Target, a bacterial DUF2199 domain-containing protein: MSRRWQCGTCGEWHGDLPLCFGWDAPAQWSILSDAERRNSELADSACVIETANETSFYVRGHIEIPIRDYAEPFIWSVWASLSEMSFEHAMEHWNTEGREADEPYFGWLCSSLPVYPDTMFLKTGVQSMPVGLVPLITLEPTDHPLAVDQRSGVDIEQVQSWAERLLHD

Starting design, a 79-residue minibinder: MEELLGELMALMLERASPRSRLIVKMEFESILNAIRRGVIDPRDIRVEYDDDTVRIRVGDREIVFEWSRTDRRVYVRVR

The two are predicted to dock like this:
Amino acid sequence: MSRRWQCGTCGEWHGDLPLCFGWDAPAQWSILSDAERRNSELADSACVIETANETSFYVRGHIEIPIRDYAEPFIWSVWASLSEMSFEHAMEHWNTEGREADEPYFGWLCSSLPVYPDTMFLKTGVQSMPVGLVPLITLEPTDHPLAVDQRSGVDIEQVQSWAERLLHD
Amino acid sequence: MEELLGELMALMLERASPRSRLIVKMEFESILNAIRRGVIDPRDIRVEYDDDTVRIRVGDREIVFEWSRTDRRVYVRVR
């Protein structure tokens, strides 16, 4: 059953609590010149950025945050950078049955989540999921609040607070 | 629908640069896999194409493959 909730910022009652927020591109995409964007490639779940100095590779994935006493997790739909070798492997296996048994790729978080302190370049494991699902992104288990939340979960009230901030920003 | 998408994929892969070929293949194969798994009804897919462009609409999403002869590559855009 959908839960209605009252927004602390605007005072309005909102419908279903959003359980997924995300970005359409890695943070690096937003700072490219028009020429750099034309040389680069952005698709729904994969990105290749070409600049004068380097080529870089990104995949979309999900950071799942358990919600205590709730049936579903909260999901950050984010981007992680991968080495060229890992990216090529991920793309070649994107539709391969059984890929979820592959070893995780090493990656770096490339989405800036405004509800947390600096999230850029946090170290991650990027785990292939069954075909049809984006990779699961697991942060290195540090004391960074995002990594703590991923391990320990959050209360539904925290998710409401995030929704208020993200919807009004 | 699958046969058409397979033919259009082959065409765009011939045109894609080495860097973009993996992404082009991944996007086409994801649609084909979704059809085979029954996640998407092929009757809900709209495909428009000409010599240089393939547009595929699935629900609210559209993906466009555009061949640029000048740039010698295939651009992929998702909306």
């Amino acid at each position: 059953m959908s839960r209605r909730w009252q927004c602390g910022t605007c005072g309005e009652w909102h419908g279903d609590l959003p359980l997924c927020f995300g970005w359409d591109a890695p943070a690096q995409w937003s700072i490219l010149s028009d020429a750099e964007r034309r040389n680069s490639e952005l698709a729904d779940s994969a990105c290749v950025i070409e600049t004068a100095n380097e080529t870089s590779f990104y995949v979309r994935g999900h950071i799942e945050i358990p919600i205590r006493d709730y049936a579903e997790p909260f999901i950050w739909s984010v981007w992680a950078s991968l080495s060229e070798m890992s990216f090529e492997h991920a793309m070649e296996h994107w539709n391969t049955e059984g890929r979820e048994a592959d070893e995780p790729y090493f990656g770096w978080l490339c989405s800036s989540l405004p509800v947390y302190p600096d999230t850029m370049f946090l170290k991650t494991g990027v785990q292939s999921m069954p075909v049809g699902l984006v990779p699961l992104i697991t942060l290195e288990p540090t004391d960074h609040p995002l990594a703590v939340d991923q391990r320990s979960g959050v209360d539904i009230e925290q998710v409401q607070s995030w929704a208020e901030r993200l919807l009004h920003d | 629908m699958e046969e058409l998408l397979g033919e259009l994929m082959a065409l765009m892969l011939e045109r894609a640069s080495p860097r973009s070929r993996l992404i082009v293949k991944m996007e086409f194969e994801s649609i084909l896999n979704a059809i085979r798994r029954g996640v998407i009804d092929p009757r809900d897919i709209r495909v428009e194409y000409d010599d240089d462009t393939v547009r595929i609409r699935v629900g609210d999403r559209e993906i466009v493959f555009e061949w640029s002869r000048t740039d010698r590559r295939v651009y992929v855009r998702v909306r």

The site combined a largely acidic loop of the target, Ser40 to Ser45, with a helical surface bearing Phe87, Met91 and Trp94, followed by Asn95. The binder laid its second helix across both, with Leu22, Ile23 and Met26 supplying nonpolar contacts, while its fourth strand ran beside the loop. All structures were predicted, and every effect on binding was inferred from those models rather than measured. The starting sequence served as the first working design.

## Design 1: Ile23 and Arg37

Ile23 to Asn with Arg37 to Phe was predicted to be harmful, and no reliable bound structure emerged. Both sat on the binder's second helix. Ile23 had rested against the target's Glu41, Ala46 and Phe87, a mostly nonpolar setting that probably suited an amide poorly. Phenylalanine could not reproduce the side-chain hydrogen bond from Arg37 to the backbone of target Val131.

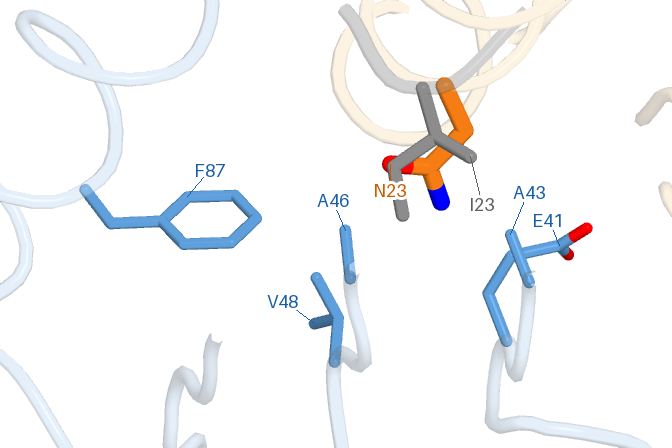
Ile23 to Asn, laid onto the earlier pose near target Glu41, Ala46 and Phe87, with the old side chain gray, the new one orange and target residues blue. In every panel, a dashed line is a polar contact in that particular model; the text counts only contacts that most of the models share.

## Design 2: Ser20 and Ser30

The modelled interface deteriorated with Ser20 to Thr and Ser30 to Asp, leaving the binder's placement uncertain. On the same helix, Ser20 had only grazed target Glu41, whereas Ser30 had hydrogen bonded to target Asn95. Aspartate may have been a poor substitute for that small, neutral hydroxyl.

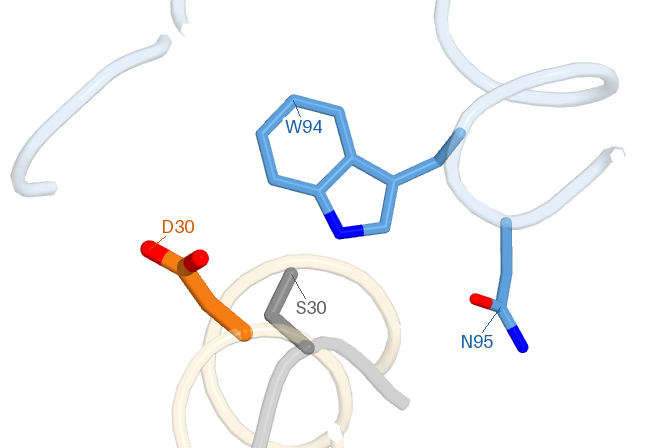
Ser30 to Asp, beside target Trp94 and Asn95.

## Design 3: Ile23 and Asp71

Ile23 to Lys and Asp71 to Glu together were expected to reduce affinity, and gave no dependable pose. Asp71, in a binder loop, had no consistent target partner. Suspicion therefore fell on the lysine, which would bring a charge toward target Ala46 and Phe87, although the pairing prevented a firm verdict.

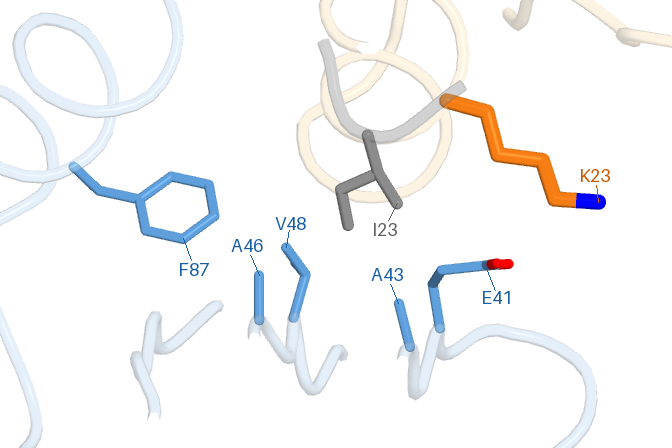
Ile23 to Lys, among target Glu41, Ala43, Ala46, Val48 and Phe87.

## Design 4: Met26 and Ser30

Combining Met26 to Ile with Ser30 to Gly was predicted to be harmful, with no convincing complex. Met26 had packed against the target's Met91 and Trp94, which a shorter, branched side chain might reach less easily. Glycine removed the hydroxyl that bonded to target Asn95 and also tends to destabilize helices.

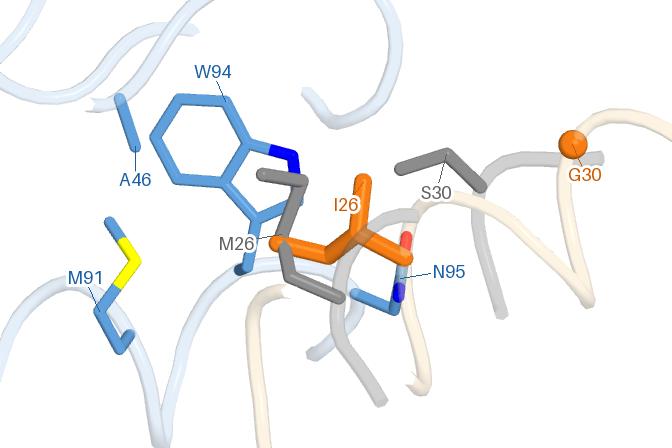
Met26 to Ile and Ser30 to Gly, facing target Met91, Trp94 and Asn95.

## Design 5: Ser20 and Ser30

With Ser20 to Gln and Ser30 to Lys, the modelled interface deteriorated and the pose was again unresolved. Both replaced serines with much longer side chains. Position 30 had now been made acidic, minimal and basic, suggesting that serine fitted target Asn95 particularly well, though a second substitution accompanied it each time.

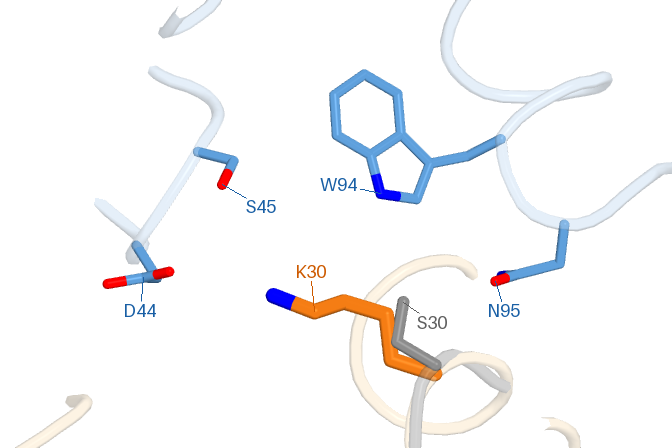
Ser30 to Lys, near target Asp44, Ser45, Trp94 and Asn95.

## Design 6: Asp71 and Tyr75

Asp71 to Asn with Tyr75 to Glu was predicted to be harmless but brought no gain, so neither was kept. Position 71 still lacked a steady partner. On the fourth strand, Glu75 brushed the target's Arg38 and Glu41 as lightly as tyrosine had, which may explain why so different a side chain was tolerated.

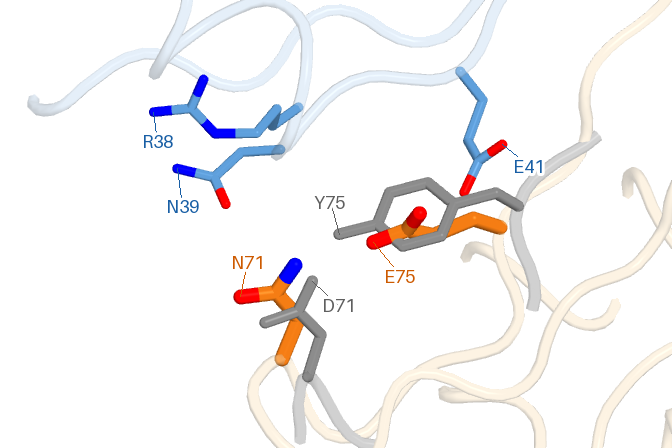
Tyr75 to Glu and Asp71 to Asn, with target Arg38, Asn39 and Glu41.

## Design 7: Leu32 and Val78

The modelled interface improved with Leu32 to Met and Val78 to Ala, and this became the working design. Neither residue at helical position 32 engaged the target consistently. Ala78 retained valine's packing against target Ala43 and Asp44 and added a backbone-to-backbone hydrogen bond with Leu42. The smaller side chain plausibly let the strand approach the loop more closely.

Elsewhere, binder Arg19 and Arg37 gained salt bridges to target Glu84 and Glu97, respectively, and Tyr75 settled against target Asn39. Binder Ile23 and Arg61 lost some packing.

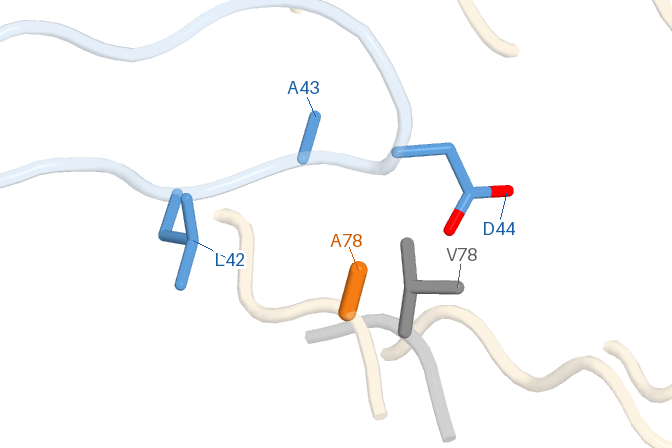
Val78 to Ala, alongside target Leu42, Ala43 and Asp44.

## Design 8: Arg19 and Val76

Arg19 to Leu plus Val76 to Ile left predicted affinity about the same, and the working design stood. On the second helix, Leu19 exchanged arginine's salt bridges with target Glu50 and Glu84 for nonpolar contact with Val48 and Phe57. On the fourth strand, Ile76 preserved the backbone bonds to target Glu41 and Leu42 and also reached Ala43. Added packing may have offset the lost charge pairing.

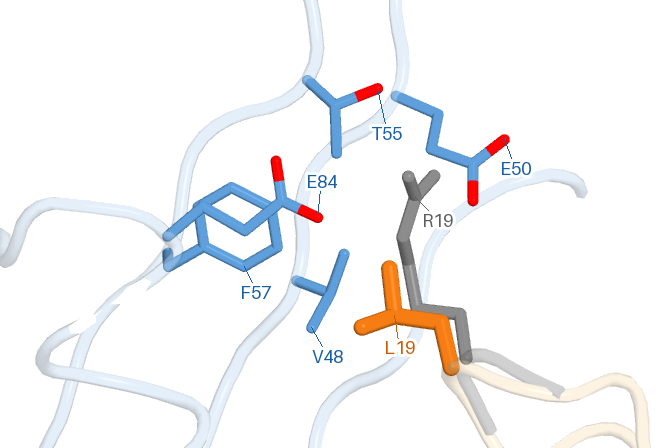
Arg19 to Leu, near target Val48, Glu50, Thr55, Phe57 and Glu84.

## Design 9: Tyr75 and Val76

Tyr75 to His with Val76 to Ile was expected to enhance affinity greatly, and both entered the working design. Where tyrosine had leaned on target Arg38 and Asn39, the compact, polar histidine hydrogen bonded to the Arg38 backbone. Ile76 kept its backbone bonds and packed against target Glu41.

The recently gained salt bridges to target Glu84 and Glu97 disappeared, so they seemed dispensable. Ile76 had brought no net gain beside Leu19, which hinted at a role for histidine without isolating it.

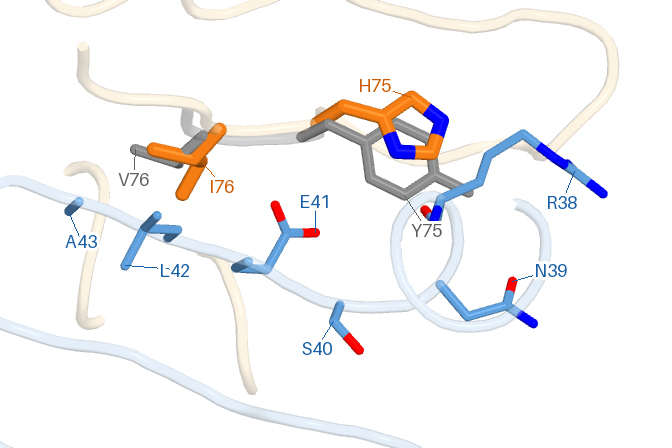
Val76 to Ile and Tyr75 to His, along target Arg38 to Ala43.

## Design 10: Arg73 and Arg77

Arg73 to Trp and Arg77 to Asp proved very harmful in the prediction. Both arginines projected from the fourth strand. Arg73 had formed a salt bridge with target Glu41 and a hydrogen bond to the Asn39 backbone. Arg77 had lain against target Trp29 while bonding to the backbone of target Arg37 and Ser40. Neither replacement held a steady contact, and binder Ile76 lost its bond to target Leu42. Arginine's reach and hydrogen-bond donors appeared well matched to this region.

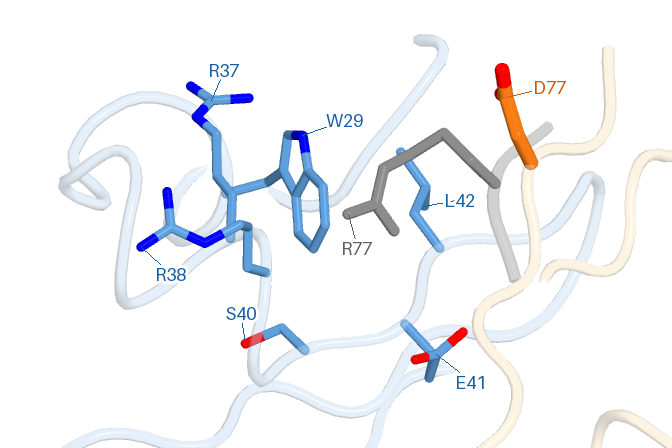
Arg77 to Asp, near target Trp29, Arg37, Arg38 and Ser40.

## Design 11: Leu22 and Arg61

Leu22 to Arg with Arg61 to Lys was expected to reduce affinity. Arg22 still packed against target Glu88 and Met91 and added a salt bridge to Glu88. On the third strand, Lys61 kept the salt bridge to target Asp44 and was no longer close to the like-charged target Arg60. These apparently favorable changes did not explain the outcome, although binder Ile76 did lose its packing against target Glu41.

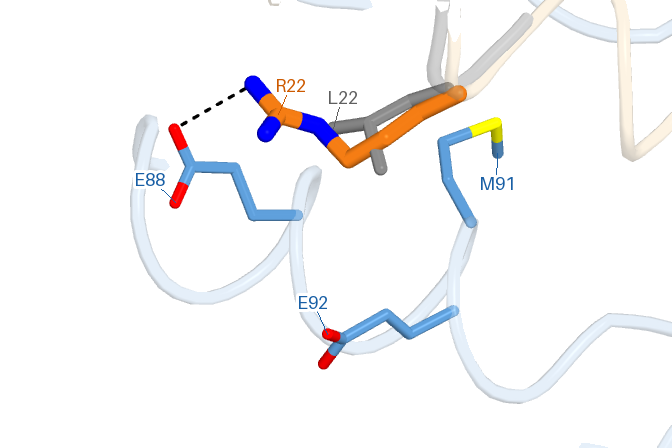
Leu22 to Arg, facing target Glu88, Met91 and Glu92.

## Design 12: Leu22 and Ile23

The modelled interface deteriorated sharply with Leu22 to Ile and Ile23 to Tyr, and no trustworthy pose remained. Leu22 had contacted target Glu88 and Met91, and Ile23 target Phe87. Altered branching beside a bulky new ring may have spoiled the helix's fit, suggesting that shape mattered as well as hydrophobicity.

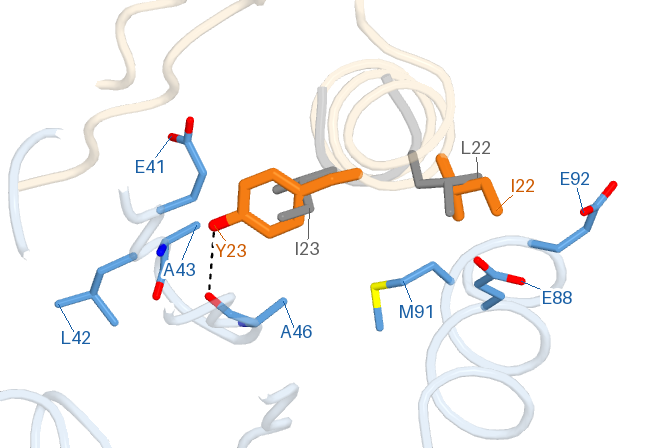
Ile23 to Tyr and Leu22 to Ile, with target Glu41, Ala46, Glu88 and Met91.

## Design 13: Ile63 and Ile76

Ile63 to Leu together with Ile76 to Phe was predicted to be very harmful. On the third strand, Leu63 lost isoleucine's contact with target Ala43. Phe76 packed against target Leu42 and Ala43 but gave up the backbone bonds to Glu41 and Leu42, perhaps because its ring displaced the strand. Binder Glu27 also let go of target Ala43 and Asp44.

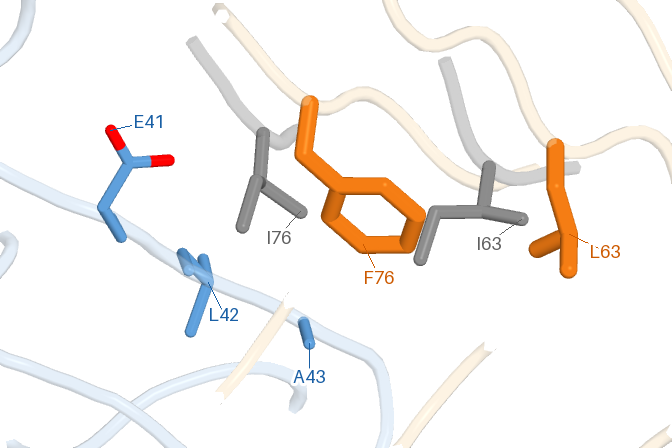
Ile76 to Phe and Ile63 to Leu, beside target Glu41, Leu42 and Ala43.

## Design 14: Asp71 and Ala78

A large drop in affinity was expected from Asp71 to Phe and Ala78 to Arg. Phe71 found target Arg38, and Arg78 formed a salt bridge with target Asp44. However, binder positions 76 and 78 both lost their backbone bonds to target Leu42. As in design 7, the contacts suggested that a small residue at 78 allowed close backbone pairing.

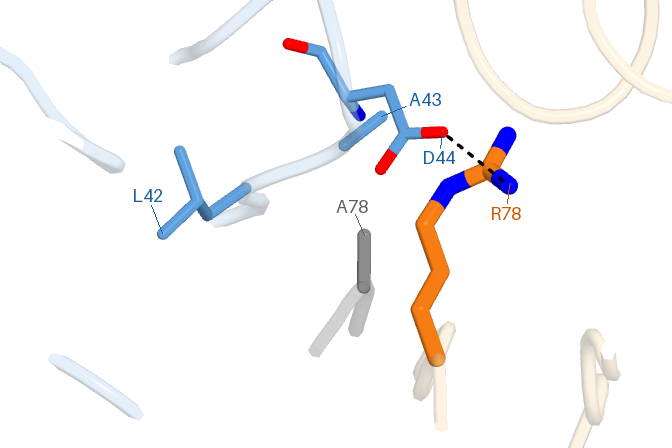
Ala78 to Arg, beside target Leu42, Ala43 and Asp44.

## Design 15: Ile40 and Asp71

Ile40 to Leu with Asp71 to Glu was predicted to be helpful, and both were carried into the working design. These binder loop positions made no steady target contact before or after. Nearby, binder Arg73 gained a hydrogen bond to target Asn39. A subtle change in loop shape was possible, but the contacts offered little explanation.

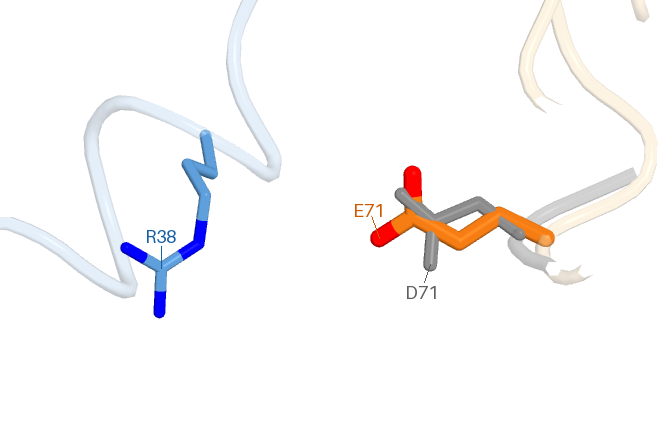
Asp71 to Glu, shown with target Arg38.

## Design 16: Ile76 and Arg77

Ile76 to Met and Arg77 to Val made the modelled interface deteriorate severely. Met76 retained the bond to target Glu41 and contact with Ala43, but lost the Leu42 backbone bond and the packing against Glu41. Valine, too short and unable to donate side-chain hydrogen bonds, replaced none of arginine's contacts with target Trp29, Arg37 and Ser40. This echoed design 10, where Arg77 was also removed.

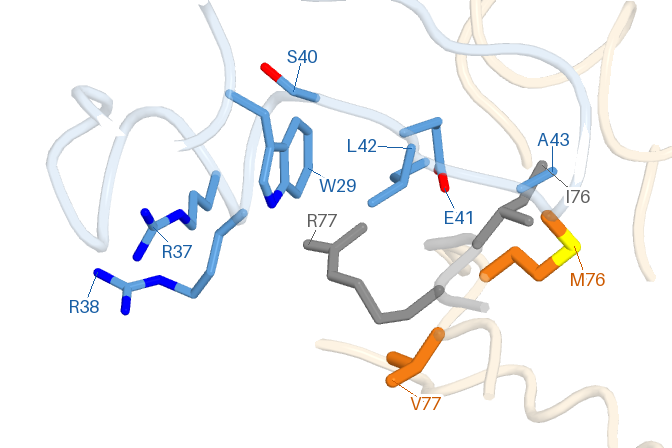
Ile76 to Met and Arg77 to Val, near target Trp29 and Arg37 to Ala43.

## Design 17: Met26 and Glu29

Met26 to Leu with Glu29 to Leu was expected to reduce affinity substantially. Leu26 still touched target Met91 and Trp94, but the backbone hydrogen bond from this position to target Asn95 vanished, as did binder Ile23's contact with target Phe87. Position 29 only skimmed Asn95 either way. Methionine's flexibility may have seated the helix better, though the two substitutions could not be separated.

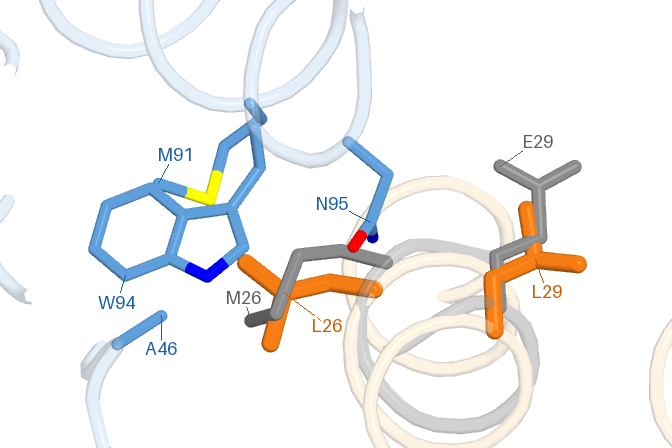
Met26 to Leu and Glu29 to Leu, facing target Met91, Trp94 and Asn95.

## The resulting binder

Design 15 was the best overall, with a confidently modelled interface far better than the starting one. It carried Leu32 to Met, Ile40 to Leu, Asp71 to Glu, Tyr75 to His, Val76 to Ile and Val78 to Ala.

Final sequence: MEELLGELMALMLERASPRSRLIVKMEFESIMNAIRRGVLDPRDIRVEYDDDTVRIRVGDREIVFEWSRTERRVHIRAR

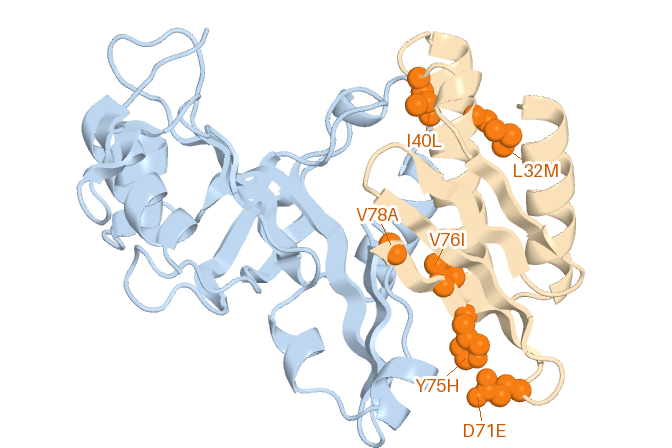
The final complex, with the target pale blue, the binder pale orange and side chains that differ from the start as orange spheres.

## What the predictions favored

The predictions favored a binder strand paired closely with the target's backbone at Glu41 and Leu42, using a branched aliphatic residue at 76 and a small one at 78. Around these, histidine at 75 and arginines at 73 and 77 supplied hydrogen bonds to the target's Arg37 to Ser40 stretch, while binder Arg73 and Arg61 paired with target Glu41 and Asp44.

On the helix, the models preferred Leu22, Ile23 and Met26 against the target's Phe87, Met91 and Trp94, with a small hydroxyl at 30 for Asn95. Binder positions 19 and 71 appeared more forgiving.

Since substitutions always came in pairs, individual preferences remained inferences. The changes to avoid, by these predictions, were polar or bulky residues at 23, replacement of Met26, Ser30 or Arg77, and long or aromatic side chains at 76 and 78. New salt bridges did not guarantee a better model, and every design that lost the backbone bond between position 76 and target Leu42 fared far worse.